# Mutations in a minibinder against a Rheinheimera CS1 type fimbrial major subunit

The binder covers a long groove between β-strands of the CS1 type fimbrial major subunit from Rheinheimera, a surface lined with hydrophobic side chains and bordered by polar ones. The 85-residue starting design lays its fourth strand along this groove through backbone hydrogen bonds, while its helix rests on the neighboring sheet.

Target sequence: MIKIHSIIAFLLLSTSHILSASDILEHKVKVIVELPNPNFIVRPPTGNNWLYETQTMRWDMVSNRPSAIRQQLYIESSLGPVTARLYNEAELVGINDSIPLNVYINSVLLTTTAQQILNSQDSHAGRLVPVHISVRPAPSGTQYQPGTYLGQVNIVFDILSP

Starting design: KKKKLRATVFTPNGKVFDLSFEQDPDGEIEVSVPLDDDDPEVQQVVQEAVREGERRLENSDDDDDEDLPIAFIRQNVTLDIPPPN

In silico complex, binder last:
Amino acid sequence: MIKIHSIIAFLLLSTSHILSASDILEHKVKVIVELPNPNFIVRPPTGNNWLYETQTMRWDMVSNRPSAIRQQLYIESSLGPVTARLYNEAELVGINDSIPLNVYINSVLLTTTAQQILNSQDSHAGRLVPVHISVRPAPSGTQYQPGTYLGQVNIVFDILSP
Amino acid sequence: KKKKLRATVFTPNGKVFDLSFEQDPDGEIEVSVPLDDDDPEVQQVVQEAVREGERRLENSDDDDDEDLPIAFIRQNVTLDIPPPN
Repeated sequence: MIKIHSIIAFLLLSTSHILSASDILEHKVKVIVELPNPNFIVRPPTGNNWLYETQTMRWDMVSNRPSAIRQQLYIESSLGPVTARLYNEAELVGINDSIPLNVYINSVLLTTTAQQILNSQDSHAGRLVPVHISVRPAPSGTQYQPGTYLGQVNIVFDILSP
Repeated sequence: KKKKLRATVFTPNGKVFDLSFEQDPDGEIEVSVPLDDDDPEVQQVVQEAVREGERRLENSDDDDDEDLPIAFIRQNVTLDIPPPN
């Protein structure tokens, strides 16, 4: 007999976004110390908490293009090279259309397939790497419609196993 | 032997969660999730991170004794495109 207790408890979000997670875990929740793993660190630069705020792409009235988001992450690993991937496709969603996003970490364009962003030497030393998020231009002969667009960029960082 | 995984989850509202996963030899996964938070955005990010951690544990090689950590980041992005002129 296979028990799937933990999977079932967290799959409740598929049926109710708001209701179930807190109820399931209240009897067994412990306070977890919010210290980073000392062997693998991914964080915003000291003094720049951009990850904790919604990032706004400003419309540039001169170029008639949205500005990119340009930020940094500090990444360090004593465990090997670091890879990154998108958890899911990155896009902004409006009322009538969607705008795909290009997401770069350390100048590597991310897809849903993991790609190395730091080799062992750089990850061991620790690096501030650029993060660049921009809109993908509309297909030739089209334009994105006016309006408000919202989206989520979900990134998974991993260690490349020897 | 139990397989273990740690995941750090960054959320847009400034909370950071450190998740712990353990998988029994029979394949059952237990996840330790920190404080409750009623914010649906936080709940969604945590659930996505749990899903990723479970996928990683299910795909790991039993011969690998090292539990390699992951980090999960969600960044909210907005854009307003003004009307023409």

All structures and binding effects are computed, and experiments might show something different. Each design is compared with the reference, meaning the best design up to that point.

## D18Y

D18Y, in the binder's second strand, is predicted to boost binding greatly. The aspartate has no lasting contact with the target, whereas the tyrosine lies against target E34, L35 and P36. An aromatic ring suits the nonpolar face of a proline, and removing a negative charge near target E34 may also help. Elsewhere, binder R56 settles against target D158, and binder P69 trades target N37 for I159. This design becomes the reference.

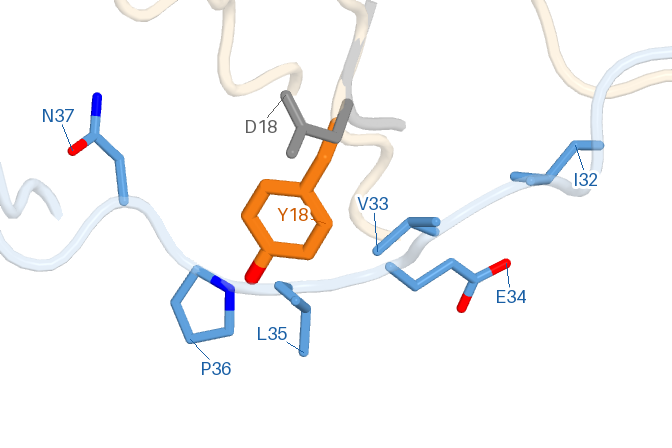
Binder mutation D18Y, with the old side chain in gray, the new one in orange and target residues I32 through N37 in blue. Dashes in these pictures mark polar contacts in a single prediction; some don't hold up in repeat predictions, and the text doesn't count them.

## R6Q

Predicted binding is essentially unchanged by R6Q, in the first strand. The arginine rests against target N37 and hydrogen-bonds to it, while the glutamine only grazes it. Binder L68 meanwhile gains contact with target L79. Either the hydrogen bond is worth little or the new contact offsets its loss. The reference keeps R6.

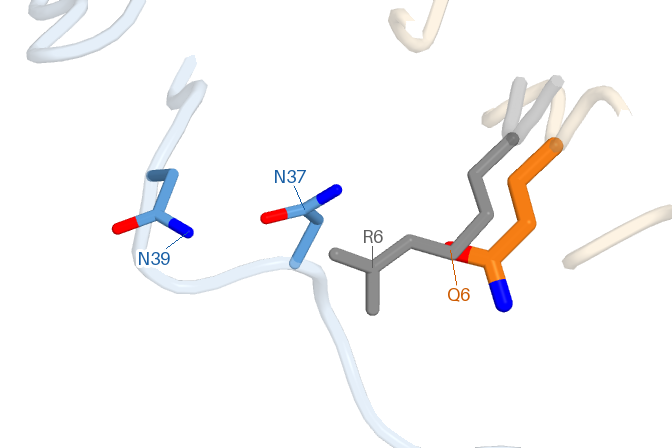
Binder mutation R6Q beside target N37 and N39.

## S32Q

S32Q, in the third strand, is computed to be neutral. The serine makes only glancing contact with target K30, and the longer glutamine reaches target I32. A polar amide probably gains little from lying against an aliphatic side chain, and the mutation is not carried forward.

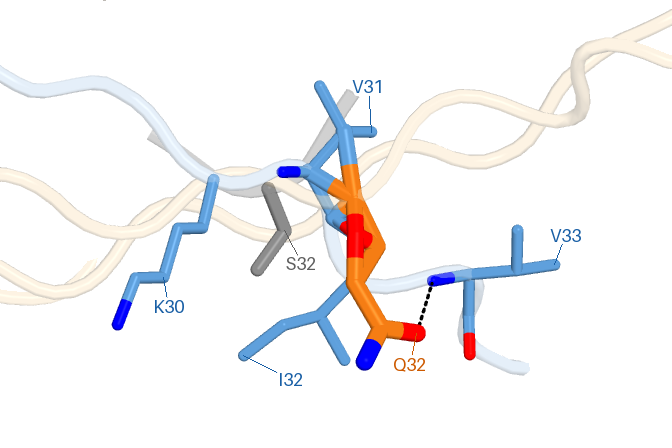
Binder mutation S32Q with target K30, V31, I32 and V33.

## P34L and A71I

Together, P34L and A71I are computed to be strongly favorable. In a binder loop, P34 brushes target I32, and the leucine has no stable partner. In the fourth strand, A71 contacts target V42 and F157, while the isoleucine contacts F40 and V42 and keeps the backbone hydrogen bond to F157. Binder F10 loses target V42, and binder I73 loses target L73.

A larger, β-branched side chain plausibly fills this hydrophobic part of the groove better and favors the strand conformation, although the design does not separate the two mutations. Both enter the reference.

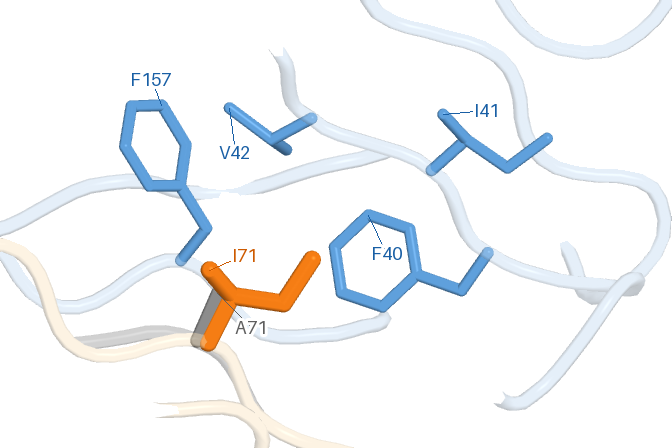
Binder mutation A71I among target F40, I41, V42 and F157.

## E30R and I71A

Combining E30R with the reversion I71A is predicted to diminish binding. In the third strand, E30 has a marginal contact with target S6, and the arginine holds no steady contact. Alanine at binder position 71 gives up target F40 and again meets F157, while binder F10 and I73 recover their earlier contacts. The result is consistent with a preference for isoleucine here, though the charge reversal may share responsibility. Neither mutation is kept.

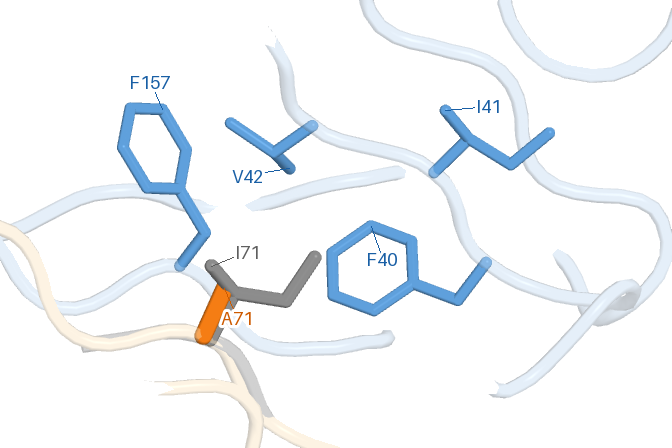
Binder mutation I71A with target F40, I41, V42 and F157.

## P82D

P82D, in the loop after the fourth strand, leaves predicted binding about the same. The proline lies against target W59. The aspartate loses that contact and only skims target P146, which binder P83 now engages. This exchange at the end of the groove may roughly balance, and the reference stands.

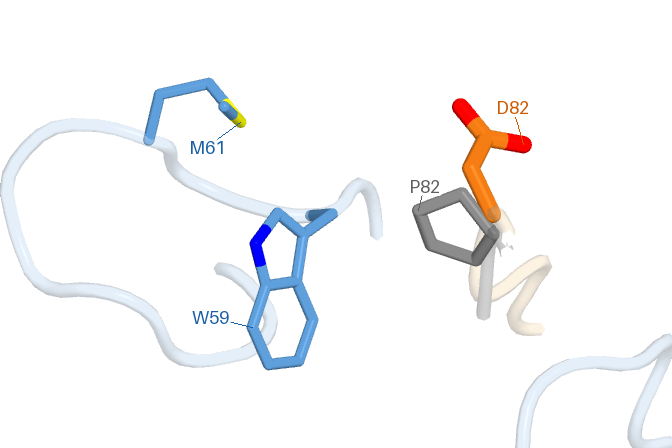
Binder mutation P82D near target W59 and M61.

## D38E and L79R

The design carrying D38E and L79R is computed to be unfavorable. Binder loop position 38 has no persistent target contact with either side chain. Binder L79, in the fourth strand, occupies a pocket formed by target M57, P66 and L92. The arginine keeps these neighbors and the backbone hydrogen bond to target Y149, and also reaches V135.

Nearby, binder I81 loses target W59. Binder T78 loses target L150 and moves its hydrogen bond from target T56 to the Y149 backbone. A charge in a hydrophobic pocket is the likely cost, although L79R is not tested alone. Both mutations are dropped.

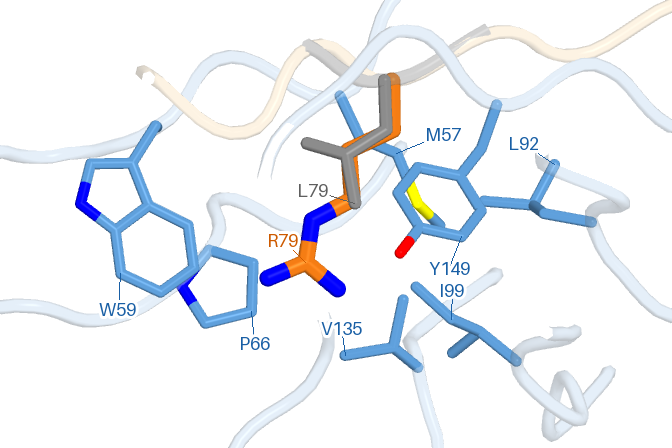
Binder mutation L79R among target residues including M57, P66, L92 and V135.

## R74N

R74N, in the fourth strand, is predicted to diminish binding sharply. Both side chains hydrogen-bond to target Q152 and N154, but only the arginine also lies along Q152. Its long aliphatic stem may cover surface that asparagine cannot reach, though this modest change in contacts does not fully explain so large a loss. The reference retains R74.

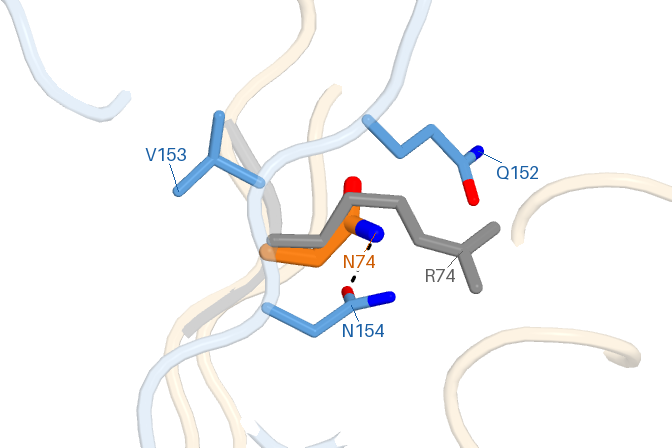
Binder mutation R74N opposite target Q152, V153 and N154.

## R55K

In the binder's helix, the conservative mutation R55K is computed to be unfavorable. The arginine sits close to the like charge of target R85, and the lysine has no sustained target contact. Relieving that repulsion would ordinarily be expected to help, so the contacts do not explain the result. R55 stays.

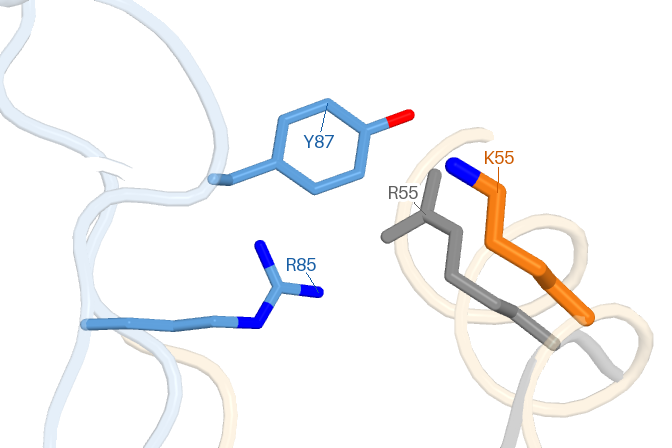
Binder mutation R55K near target R85 and Y87.

## I73M and P83M

Little change in binding is predicted for I73M with P83M. At position 73 of the fourth strand, methionine preserves the contacts with target L51 and F157 and adds target L73. In the binder's terminal loop, M83 rests against target P146, which the proline only grazes. Binder F10, however, loses target L51, which may cancel these gains. The reference is unchanged.

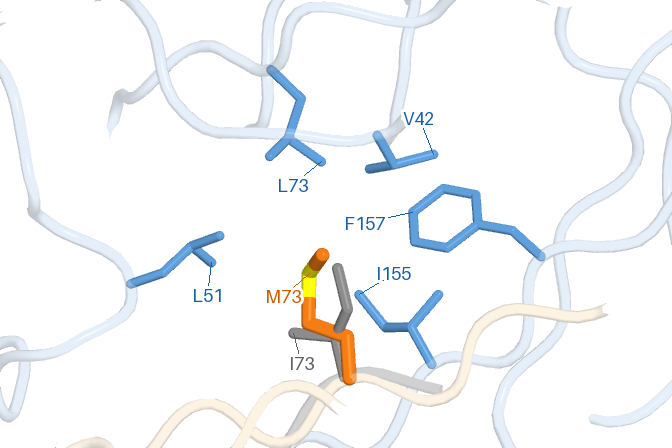
Binder mutation I73M among target V42, L51, L73, I155 and F157.

## P69V

P69V, near the start of the fourth strand, is predicted to boost binding. Valine meets the same target residues as proline, namely N37, F40 and L79, but the binder shifts on the target. The contact partners alone therefore do not account for the gain. Valine favors extended strands and frees the backbone from the proline ring, which may let the strand seat better. This design becomes the reference.

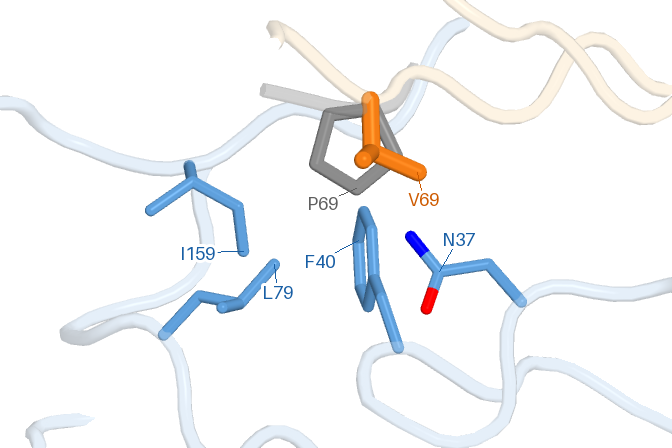
Binder mutation P69V with target N37, F40, L79 and I159.

## E28D and V69P

Pairing E28D with the reversion V69P is computed to be unfavorable. Neither acidic side chain at position 28, in the third strand, engages the target steadily. The restored proline keeps target F40 and L79 but loses N37, and the binder shifts again. Given the effect of P69V alone, the proline is the probable cause. Neither mutation is adopted.

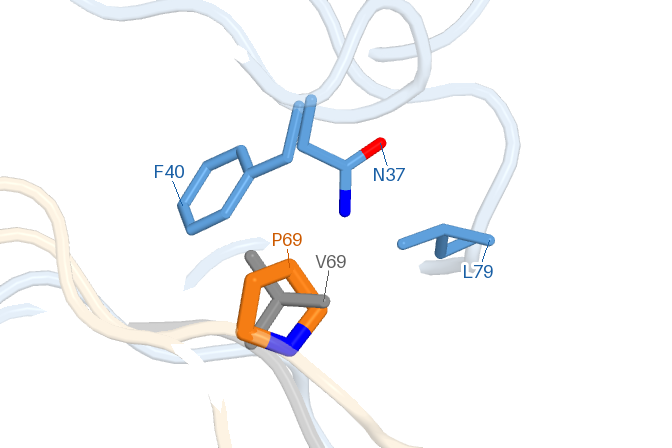
Binder mutation V69P beside target N37, F40 and L79.

## S20G and D26S

S20G and D26S together have no appreciable effect on predicted binding. Position 20, in the second strand, only brushes target E34 as either serine or glycine, and binder loop position 26 has no regular partner before or after. Both sites appear peripheral, and the reference stays as it is.

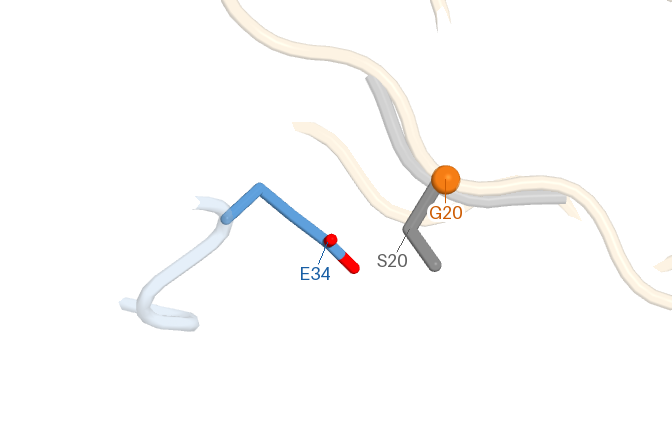
Binder mutation S20G near target E34.

## P82V

The loop mutation P82V is computed to be neutral. In the current reference, the proline contacts target W59 and M61, and the valine keeps only W59. Binder I81 gains target Y144 and Q145, and binder P83 gains target P146. As with P82D, neighboring residues seem able to compensate, and the mutation is not retained.

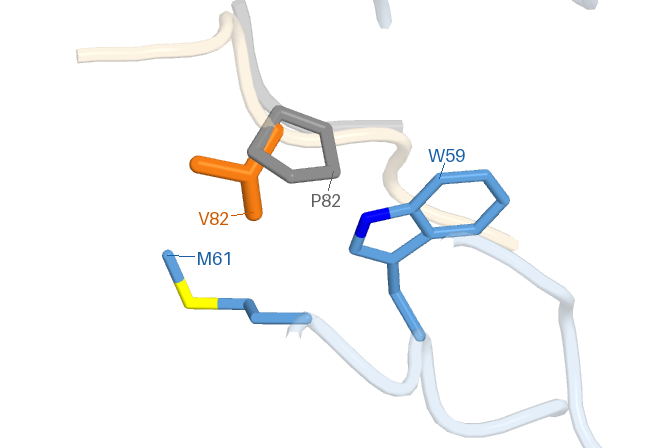
Binder mutation P82V beside target W59 and M61.

## R51S

With R51S, in the helix, predicted binding stays level. Arginine and serine each make only slight contact with target Y87, which suggests that neither length nor charge matters much here. The reference keeps R51.

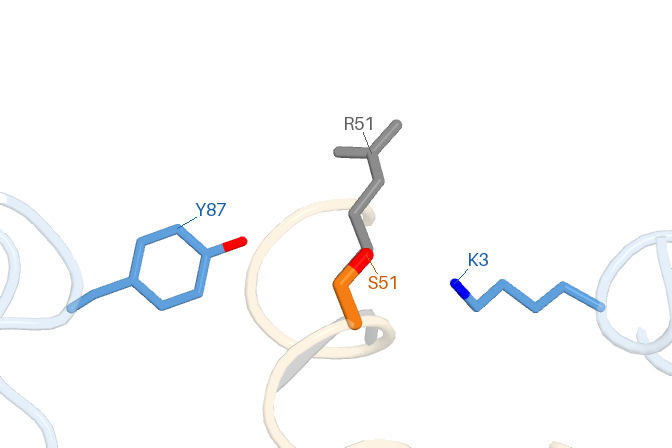
Binder mutation R51S with target K3 and Y87.

## D24E

D24E, in the second strand, is predicted to make no real difference to binding. The mutation preserves the negative charge, and neither side chain holds a contact with the target, so the added length probably has nothing to act on. It is not carried forward.

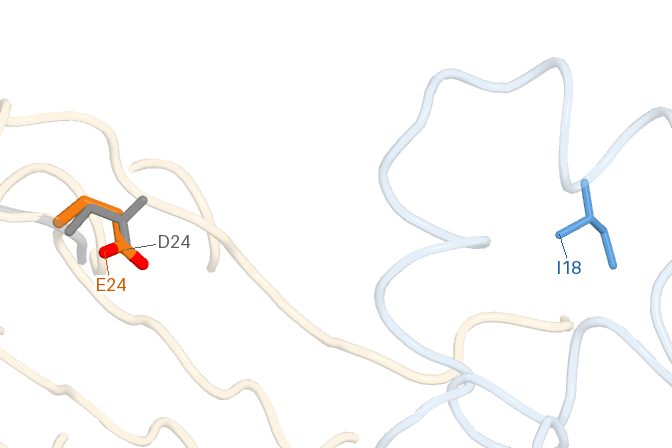
Binder mutation D24E with target I18.

## D18Y, P34L, P69V and A71I combined

The best design overall carries D18Y, P34L, P69V and A71I. Together they are predicted to boost binding greatly over the starting design, and the interface is modelled with confidence.

Final design: KKKKLRATVFTPNGKVFYLSFEQDPDGEIEVSVLLDDDDPEVQQVVQEAVREGERRLENSDDDDDEDLVIIFIRQNVTLDIPPPN

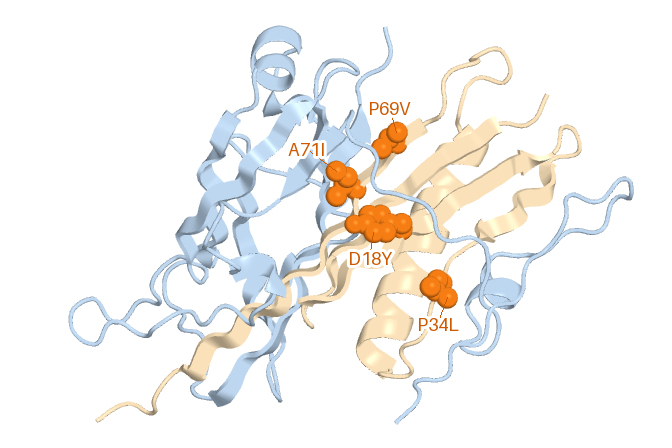
The whole final complex, with the target in pale blue, the binder in pale orange and side chains that differ from the start as orange spheres.

## What the predictions favor

The predictions favor an extended binder strand that hydrogen-bonds to the target backbone from G147 to F157 on one side and at Q55 and M57 on the other. Binder V69, I71, I73, V77, L79 and I81 supply hydrophobic side chains to the groove, with Q75 lying against target W50. Valine is preferred to proline at position 69, and paired mutations suggest that isoleucine is preferred to alanine at 71.

Outside the groove, the predictions favor tyrosine at binder position 18, against target E34 and P36, and arginine at 74, across target Q152 and N154. Arginine is also preferred to lysine at binder position 55, for reasons that remain unclear. The helix adds modelled salt bridges from binder E52 to target R85 and from binder R56 to target D158, although no design tests them.

The changes tried at binder positions 6, 20, 24, 26, 32, 51, 82 and 83 offer little predicted benefit. The choices to avoid, on these predictions, are proline at 69, a short amide at 74 and lysine at 55, and probably also a small side chain at 71 or a charged one in the hydrophobic pocket that holds binder L79.